A lone tryptophan sits on a loop beside the binding site of this target, a Cof subfamily hydrolase of the haloacid dehalogenase superfamily from Dielma fastidiosa. Nearby lie an alanine-rich helical stretch and strands bearing both leucines and charged side chains. Every structure and outcome here is computed, and none has been tested by experiment.

Target sequence: MKRPASLTLNRPRALFLDIDGTLYNKQSHSISDLTMYAIHELKNNGVQIILNTARSVQEAACLPASLIASANGLLLLSGSIIDLCGKRQITLIEPSALKQLLAYINEKQLSYRFVDADEHDYLTHDDETIKRGFIRNYNWVPDIKAYEQEALIQLLVFLDDPKQGNELNEIAPDLSYVKLPKVCEITPKGCDKGAALRKACELLEIDLSQAAAVGDGASDIPMFEAVYGIAMGNSEDSVKAKADFIAESITDDGFYKAVKRLNWIE

Starting 80-residue minibinder: KLKVISKDKDFSEEEAKEIFKEAEKVAKEGEEELKKYDKGSTYIKIAKTQFKFLKKGIEDNEIFIQLFNNFKETLKILKS

The predicted pose of the binder on its target:
Amino acid sequence: MKRPASLTLNRPRALFLDIDGTLYNKQSHSISDLTMYAIHELKNNGVQIILNTARSVQEAACLPASLIASANGLLLLSGSIIDLCGKRQITLIEPSALKQLLAYINEKQLSYRFVDADEHDYLTHDDETIKRGFIRNYNWVPDIKAYEQEALIQLLVFLDDPKQGNELNEIAPDLSYVKLPKVCEITPKGCDKGAALRKACELLEIDLSQAAAVGDGASDIPMFEAVYGIAMGNSEDSVKAKADFIAESITDDGFYKAVKRLNWIE
Amino acid sequence: KLKVISKDKDFSEEEAKEIFKEAEKVAKEGEEELKKYDKGSTYIKIAKTQFKFLKKGIEDNEIFIQLFNNFKETLKILKS
């Protein structure tokens, strides 16, 4: 259900922020001074800052400490971990669905990253291409460990063929999927950034018309469908088409310029 | 004990000594500060992860320095 656009032109009570490509530039491994200034000014104006990310705790360890400390709430692994209002919740992949997925993954001999219930990331295979990807995206590589019956928060499956993402989805259709050509992210039922945002609004006791979101990727579209959406200028056209406001690129301080232009800060 | 692994980086001998000296101080302070937390919010879990990574050692100097500076800032915030 779309929220009324006119209600979100005023400064929101809560702002849901994607991290990578929105606040944090993964190429420079940094957050600009104006981006942090905007976050601090929004907080000074009474806005609740909620970070909504696909990152795990371990993937978040290299993020600037000032960003993490600025958050009033942290939604990790696309809402599989919700930490807000003094409460922390973890959702696990349903065991029977997990068993079915792993049978396929093992049959196809696919590599994967898993996040276990103790919030540790593990790569199942010592693959140099996969490890380079983690260094490039997170400045870090998970430990190598075979799966040993752990309860899991998330799977990231490395695909030989893009069709395998759809095949995984057909095997366990009630889970949440982000399907990319070379990887498939699998989270528990009902865990996507939009669902995370809605749950957070329930915990904050605010209406969706009192919230807004900023993002740059397809995984942010469910946020834009729920609240007033700001797409970063570095977004694909399909992502921009779902937003209510198109900011400039992260390399041009698009977040700062957007909130200033909307009169949410001075 | 903090373990630092450096490879293929242009540190002068003096710069390397100063980095290791400061890293040892930060490790001692970090261990003491994090001991105060039995379980924690996501922020504390991230801080403990940063400390674990520093203790484990990092083979890339640029990554080590970024994580080290980030953990110093984390400690500063925790102590405020």

The binder's second helix runs from T42, on the target's strands, past I46, on target A60 and I68, to F53, against that tryptophan, W140. Its third helix follows the target from A61 to A69.

If you make S41Y+I46M+I63S in this binder, predicted binding goes down sharply. Binder Y41 rests on target R88, M46 trades target A60 for A61, and S63 hydrogen-bonds to target N139. Meanwhile binder T42 loses its packing on target L76 and D83 and its backbone hydrogen bond to D83. That loosening may contribute, but no single mutation can be blamed.

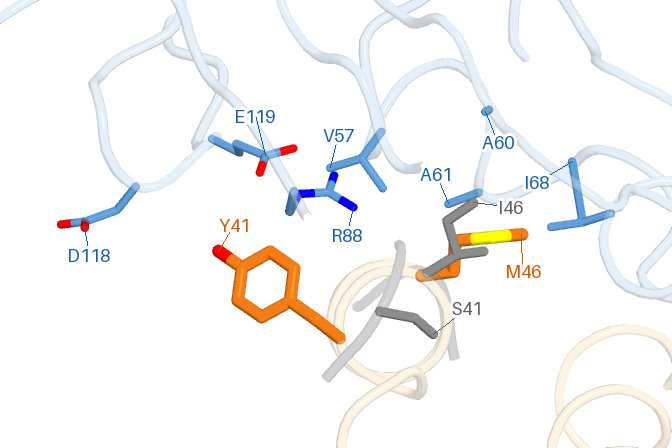
I46M and S41Y, with old side chains gray, new ones orange, and target residues including A60, A61, I68 and R88 blue. Here and below, any dashes link polar atoms that lie close in one sampled model; the text goes by what most predictions agree on, which may be fewer bonds.

In the T42I+F53Y+K56R variant, the modelled bond with the target is weaker than in the running best, still the starting design. Binder Y53 adds hydrogen bonds to target W140 and the V141 backbone, and R56 keeps the salt bridge to target D143. Binder I42, lacking a hydroxyl, touches target V57 and L74 but gives up the hydrogen bonds to D83 and R88, plausibly outweighing those gains.

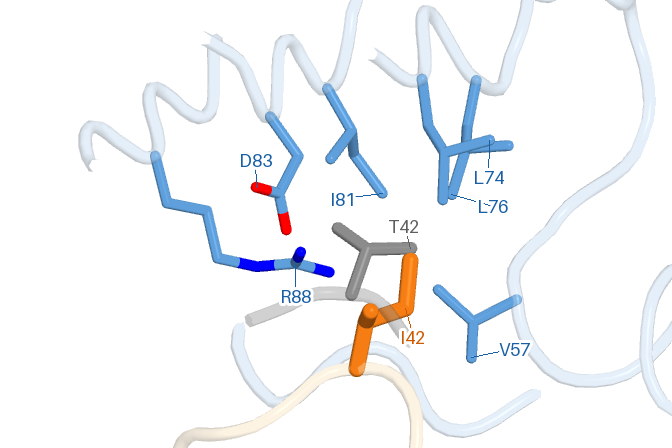
T42I among target V57, L74, L76, D83 and R88.

After Q66E, the binder is predicted to bind tighter. This third-helix residue goes from hydrogen bonding with target N139 to resting against it. Binder K7, F64 and L67 pick up target H29, N139 and C62 respectively, while binder K56 loses its salt bridge. The benefit may come from this wider resettling, and Q66E is carried forward.

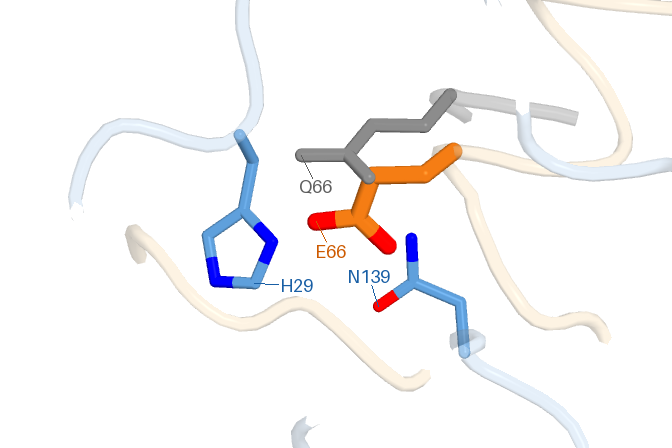
Q66E with target H29 and N139.

Introduced into the running best, I77V lowers the predicted affinity. Binder I77, on the third helix, spans target A65 and A69, whereas the shorter valine reaches only A69. The new contacts of binder K7, F64 and L67 also vanish, so reach here may help seat the binder.

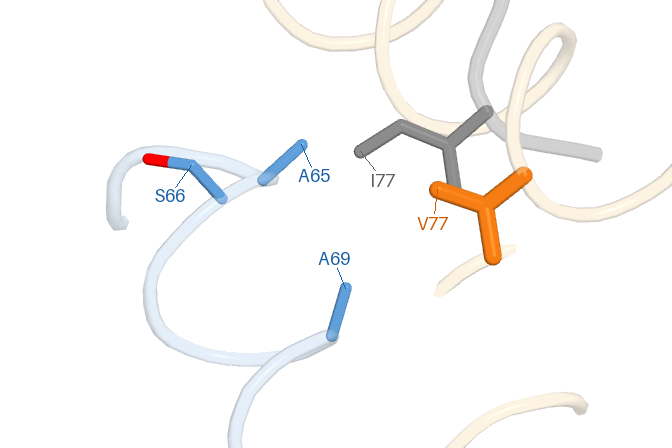
I77V beside target A65, S66 and A69.

The next trial examines T42S+I46K+E73W, which greatly diminishes predicted binding. The variant cannot be placed reliably on the target, so its contacts are unknown. One possible cause is the charged lysine at binder position 46, where isoleucine lies against the nonpolar target A60 and I68, but the other mutations cannot be cleared.

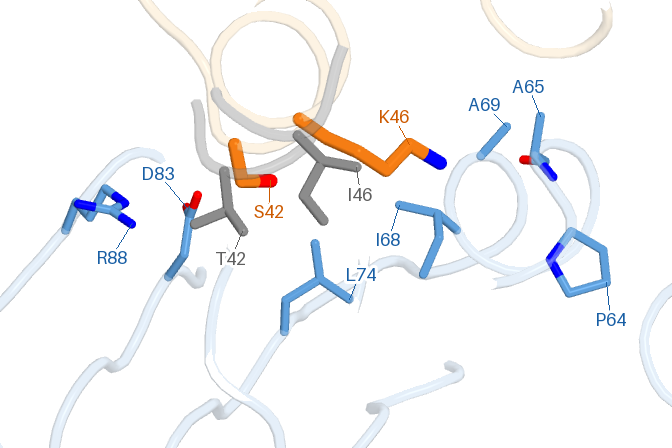
T42S and I46K, with the variant laid onto the earlier design's pose, near target I68, L74, D83 and R88.

As a result of Y43F, predicted affinity roughly holds. Either ring on the binder's second helix lies against target I68 and A69, suggesting that the hydroxyl adds little on this nonpolar patch. The running best keeps Y43.

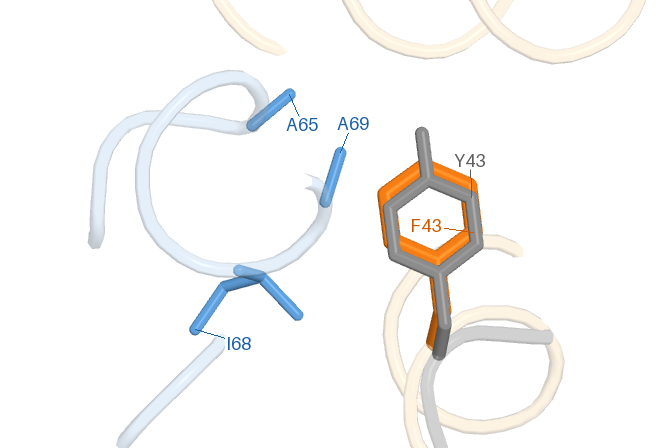
Y43F with target A65, I68 and A69.

If you make I46L alone, computed binding drops steeply. Leucine still meets target A60 and I68 and adds A61, while binder K7 and F64 lose target H29 and N139. The contacts do not explain so large a fall. Isoleucine branches closer to the backbone, and that shape may fit here in a way its isomer cannot.

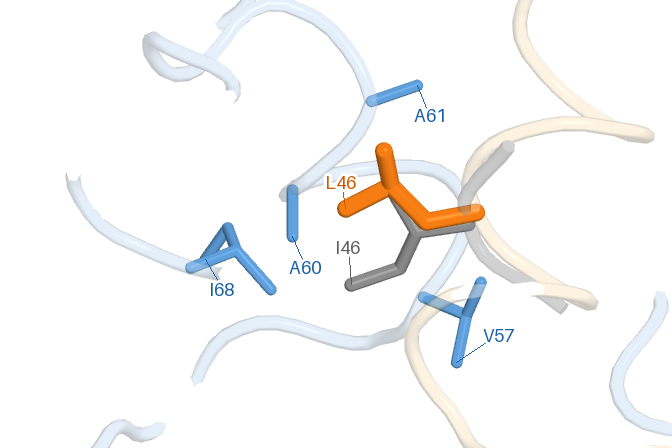
I46L among target V57, A60, A61 and I68.

In the K7D+K45I+F53K variant, binding is predicted to be weaker than in the running best. Binder D7 gains a hydrogen bond to target H29, but I45 forfeits the salt bridge to target E119. Binder K53 keeps target Q58 and W140 while losing A61, and binder T42 and I46 slip off target L76 and A60. Lost charge pairing and poorer packing could both contribute.

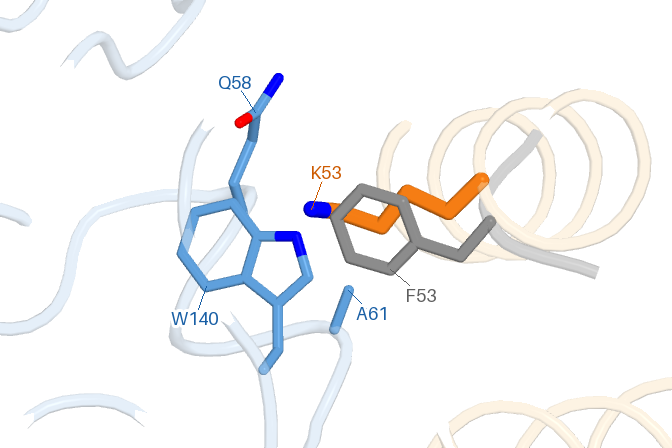
F53K with target Q58, A61 and W140.

After I77L, the binder is expected to bind much as before, and I77 stays. Leucine keeps target A65 and lets go of A69, the reverse of valine. Together these trials suggest that reaching A65 matters more.

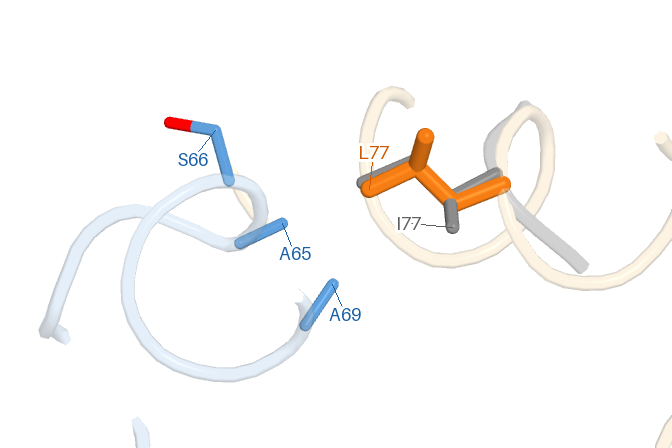
I77L beside target A65, S66 and A69.

Introduced into the binder, T49Y+K52I+F53N leaves predicted affinity about level. Binder Y49 extends beyond target Q58 to V57 and H120, hydrogen-bonding to H120 and the E119 backbone. Binder N53 only grazes target A61 and W140, and I52 has no lasting partner. A gain at position 49 may offset a loss at 53, though neither is isolated. None of these mutations is kept.

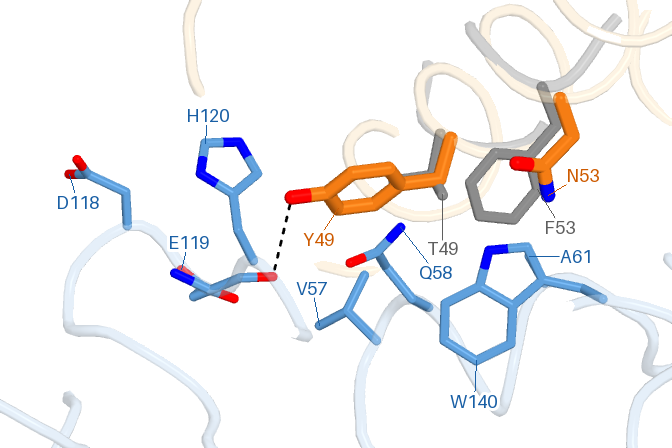
T49Y and F53N with target Q58, A61, E119, H120 and W140.

Here K45Y+Q50Y+N70W is examined, and modelled binding is much diminished. Binder N70 hydrogen-bonds to the target backbone at A61, C62 and L63, whereas W70 merely leans on target Y24, L63 and P64. Binder Y50 finds backbone hydrogen bonds at target L63 and A65, but Y45 loses the salt bridge to target E119. Bulky rings seem a poor exchange for these well-matched polar contacts.

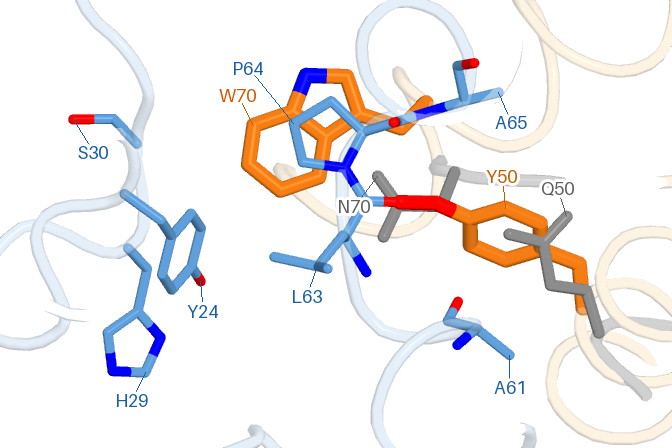
N70W and Q50Y near target Y24, A61, L63, P64 and A65.

As a result of T42N, predicted affinity decreases. Asparagine retains the hydrogen bond to target R88 and touches L74 and D83, but loses L76 and the hydrogen bonds to D83. Taken with the isoleucine variant, this suggests that the mixed strand surface suits threonine's compact pairing of hydroxyl and methyl.

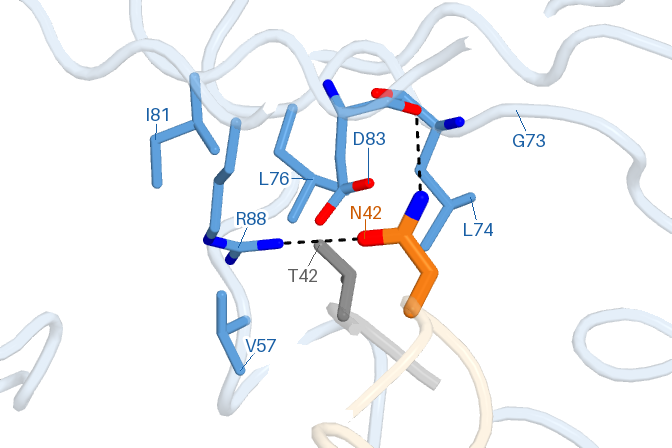
T42N among target L74, L76, D83 and R88.

If you make K7R, predicted binding goes up. This binder loop residue stays against target H29 and now also hydrogen-bonds to target N139. The charge is unchanged, so arginine's longer reach and extra hydrogen-bond donors are the likely cause. K7R joins Q66E in the running best.

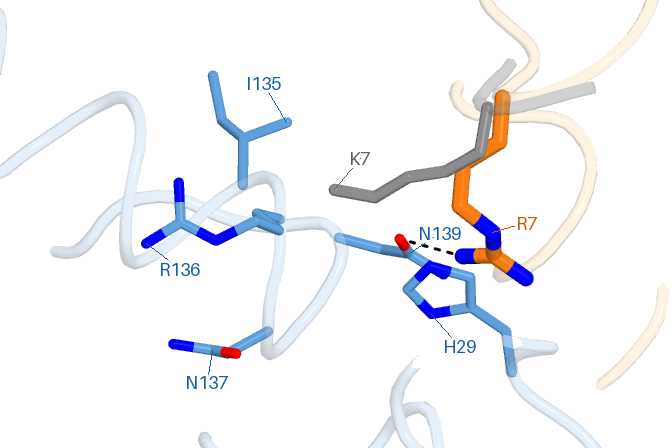
K7R with target H29, I135, R136 and N139.

In the S41E+I46F+T74W variant, the computed bond is far weaker than in the running best. Binder F46 meets target V57, A60 and I68, as isoleucine now does, W74 spreads over target A65, I68 and A69, and E41 finds no stable partner. Binder T42 loses target L76, its backbone hydrogen bond to D83 and its hydrogen bond to R88. Added bulk may lever it off the strands.

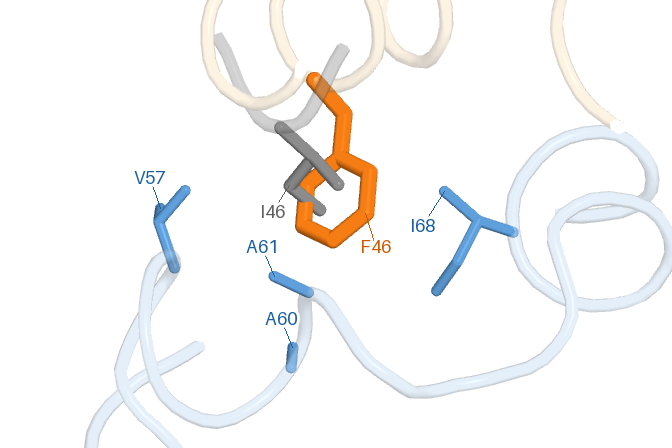
I46F among target V57, A60, A61 and I68.

After D8K+K45R+F64V, the binder is predicted to bind tighter. Binder R45 keeps lysine's salt bridge to target E119 and remains near the like-charged target R88. Binder V64 settles against target N139, which F64 only brushes, while position 8 has no steady contact either way. Binder R7 gains hydrogen bonds to the target backbone at I135 and R136, although binder Q50 loses its own to target A61. A closer fit around N139 may explain the gain, but the credit cannot be divided, and all three mutations are kept.

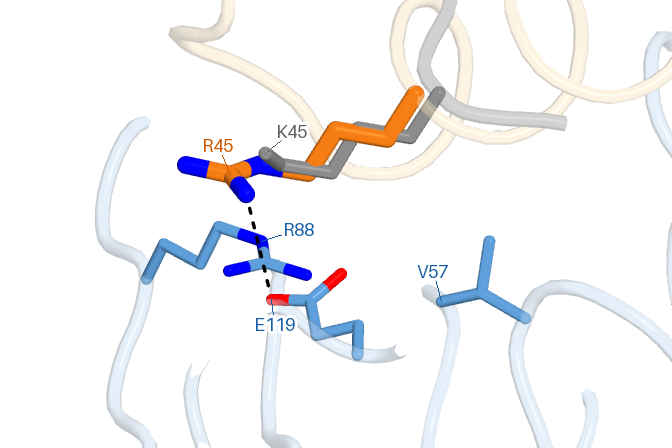
K45R with target V57, E119 and R88.

The best design overall is K7R+D8K+K45R+F64V+Q66E, with a confidently modelled interface and far better predicted binding than the start.

Its sequence: KLKVISRKKDFSEEEAKEIFKEAEKVAKEGEEELKKYDKGSTYIRIAKTQFKFLKKGIEDNEIVIELFNNFKETLKILKS

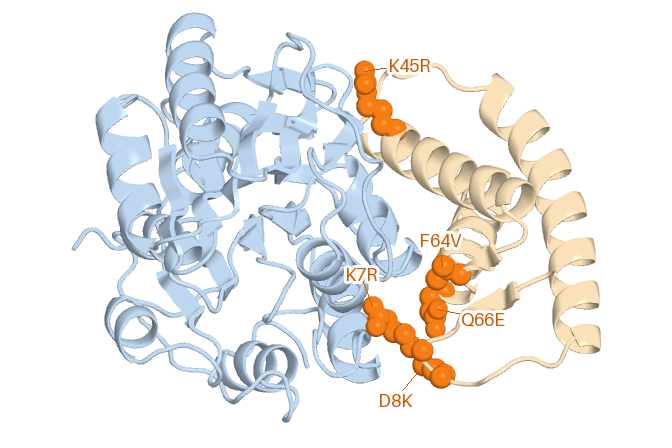
The final complex, with the target pale blue, the binder pale orange and side chains that differ from the start as orange spheres.

The predictions favor keeping two residues on the binder's second helix: threonine at 42, against target L74, L76, D83 and R88, and isoleucine at 46, on target A60, A61 and I68. Every variant replacing either fares worse, including the single mutations T42N and I46L. Binder position 43 accepts tyrosine or phenylalanine, and 45 appears to prefer a positive charge facing target E119. Phenylalanine at 53 covers target W140, though one combination with tyrosine at 49 does about as well without it.

On the binder's third helix, the predictions favor glutamate over glutamine at 66, a backbone-binding asparagine at 70, and isoleucine or leucine over valine at 77. Around target H29 and N139, they favor arginine at binder position 7, with V64 supported only alongside K8 and R45. They argue against piling large aromatic residues into the interface at the cost of existing hydrogen bonds, and against assuming that a conservative swap is harmless.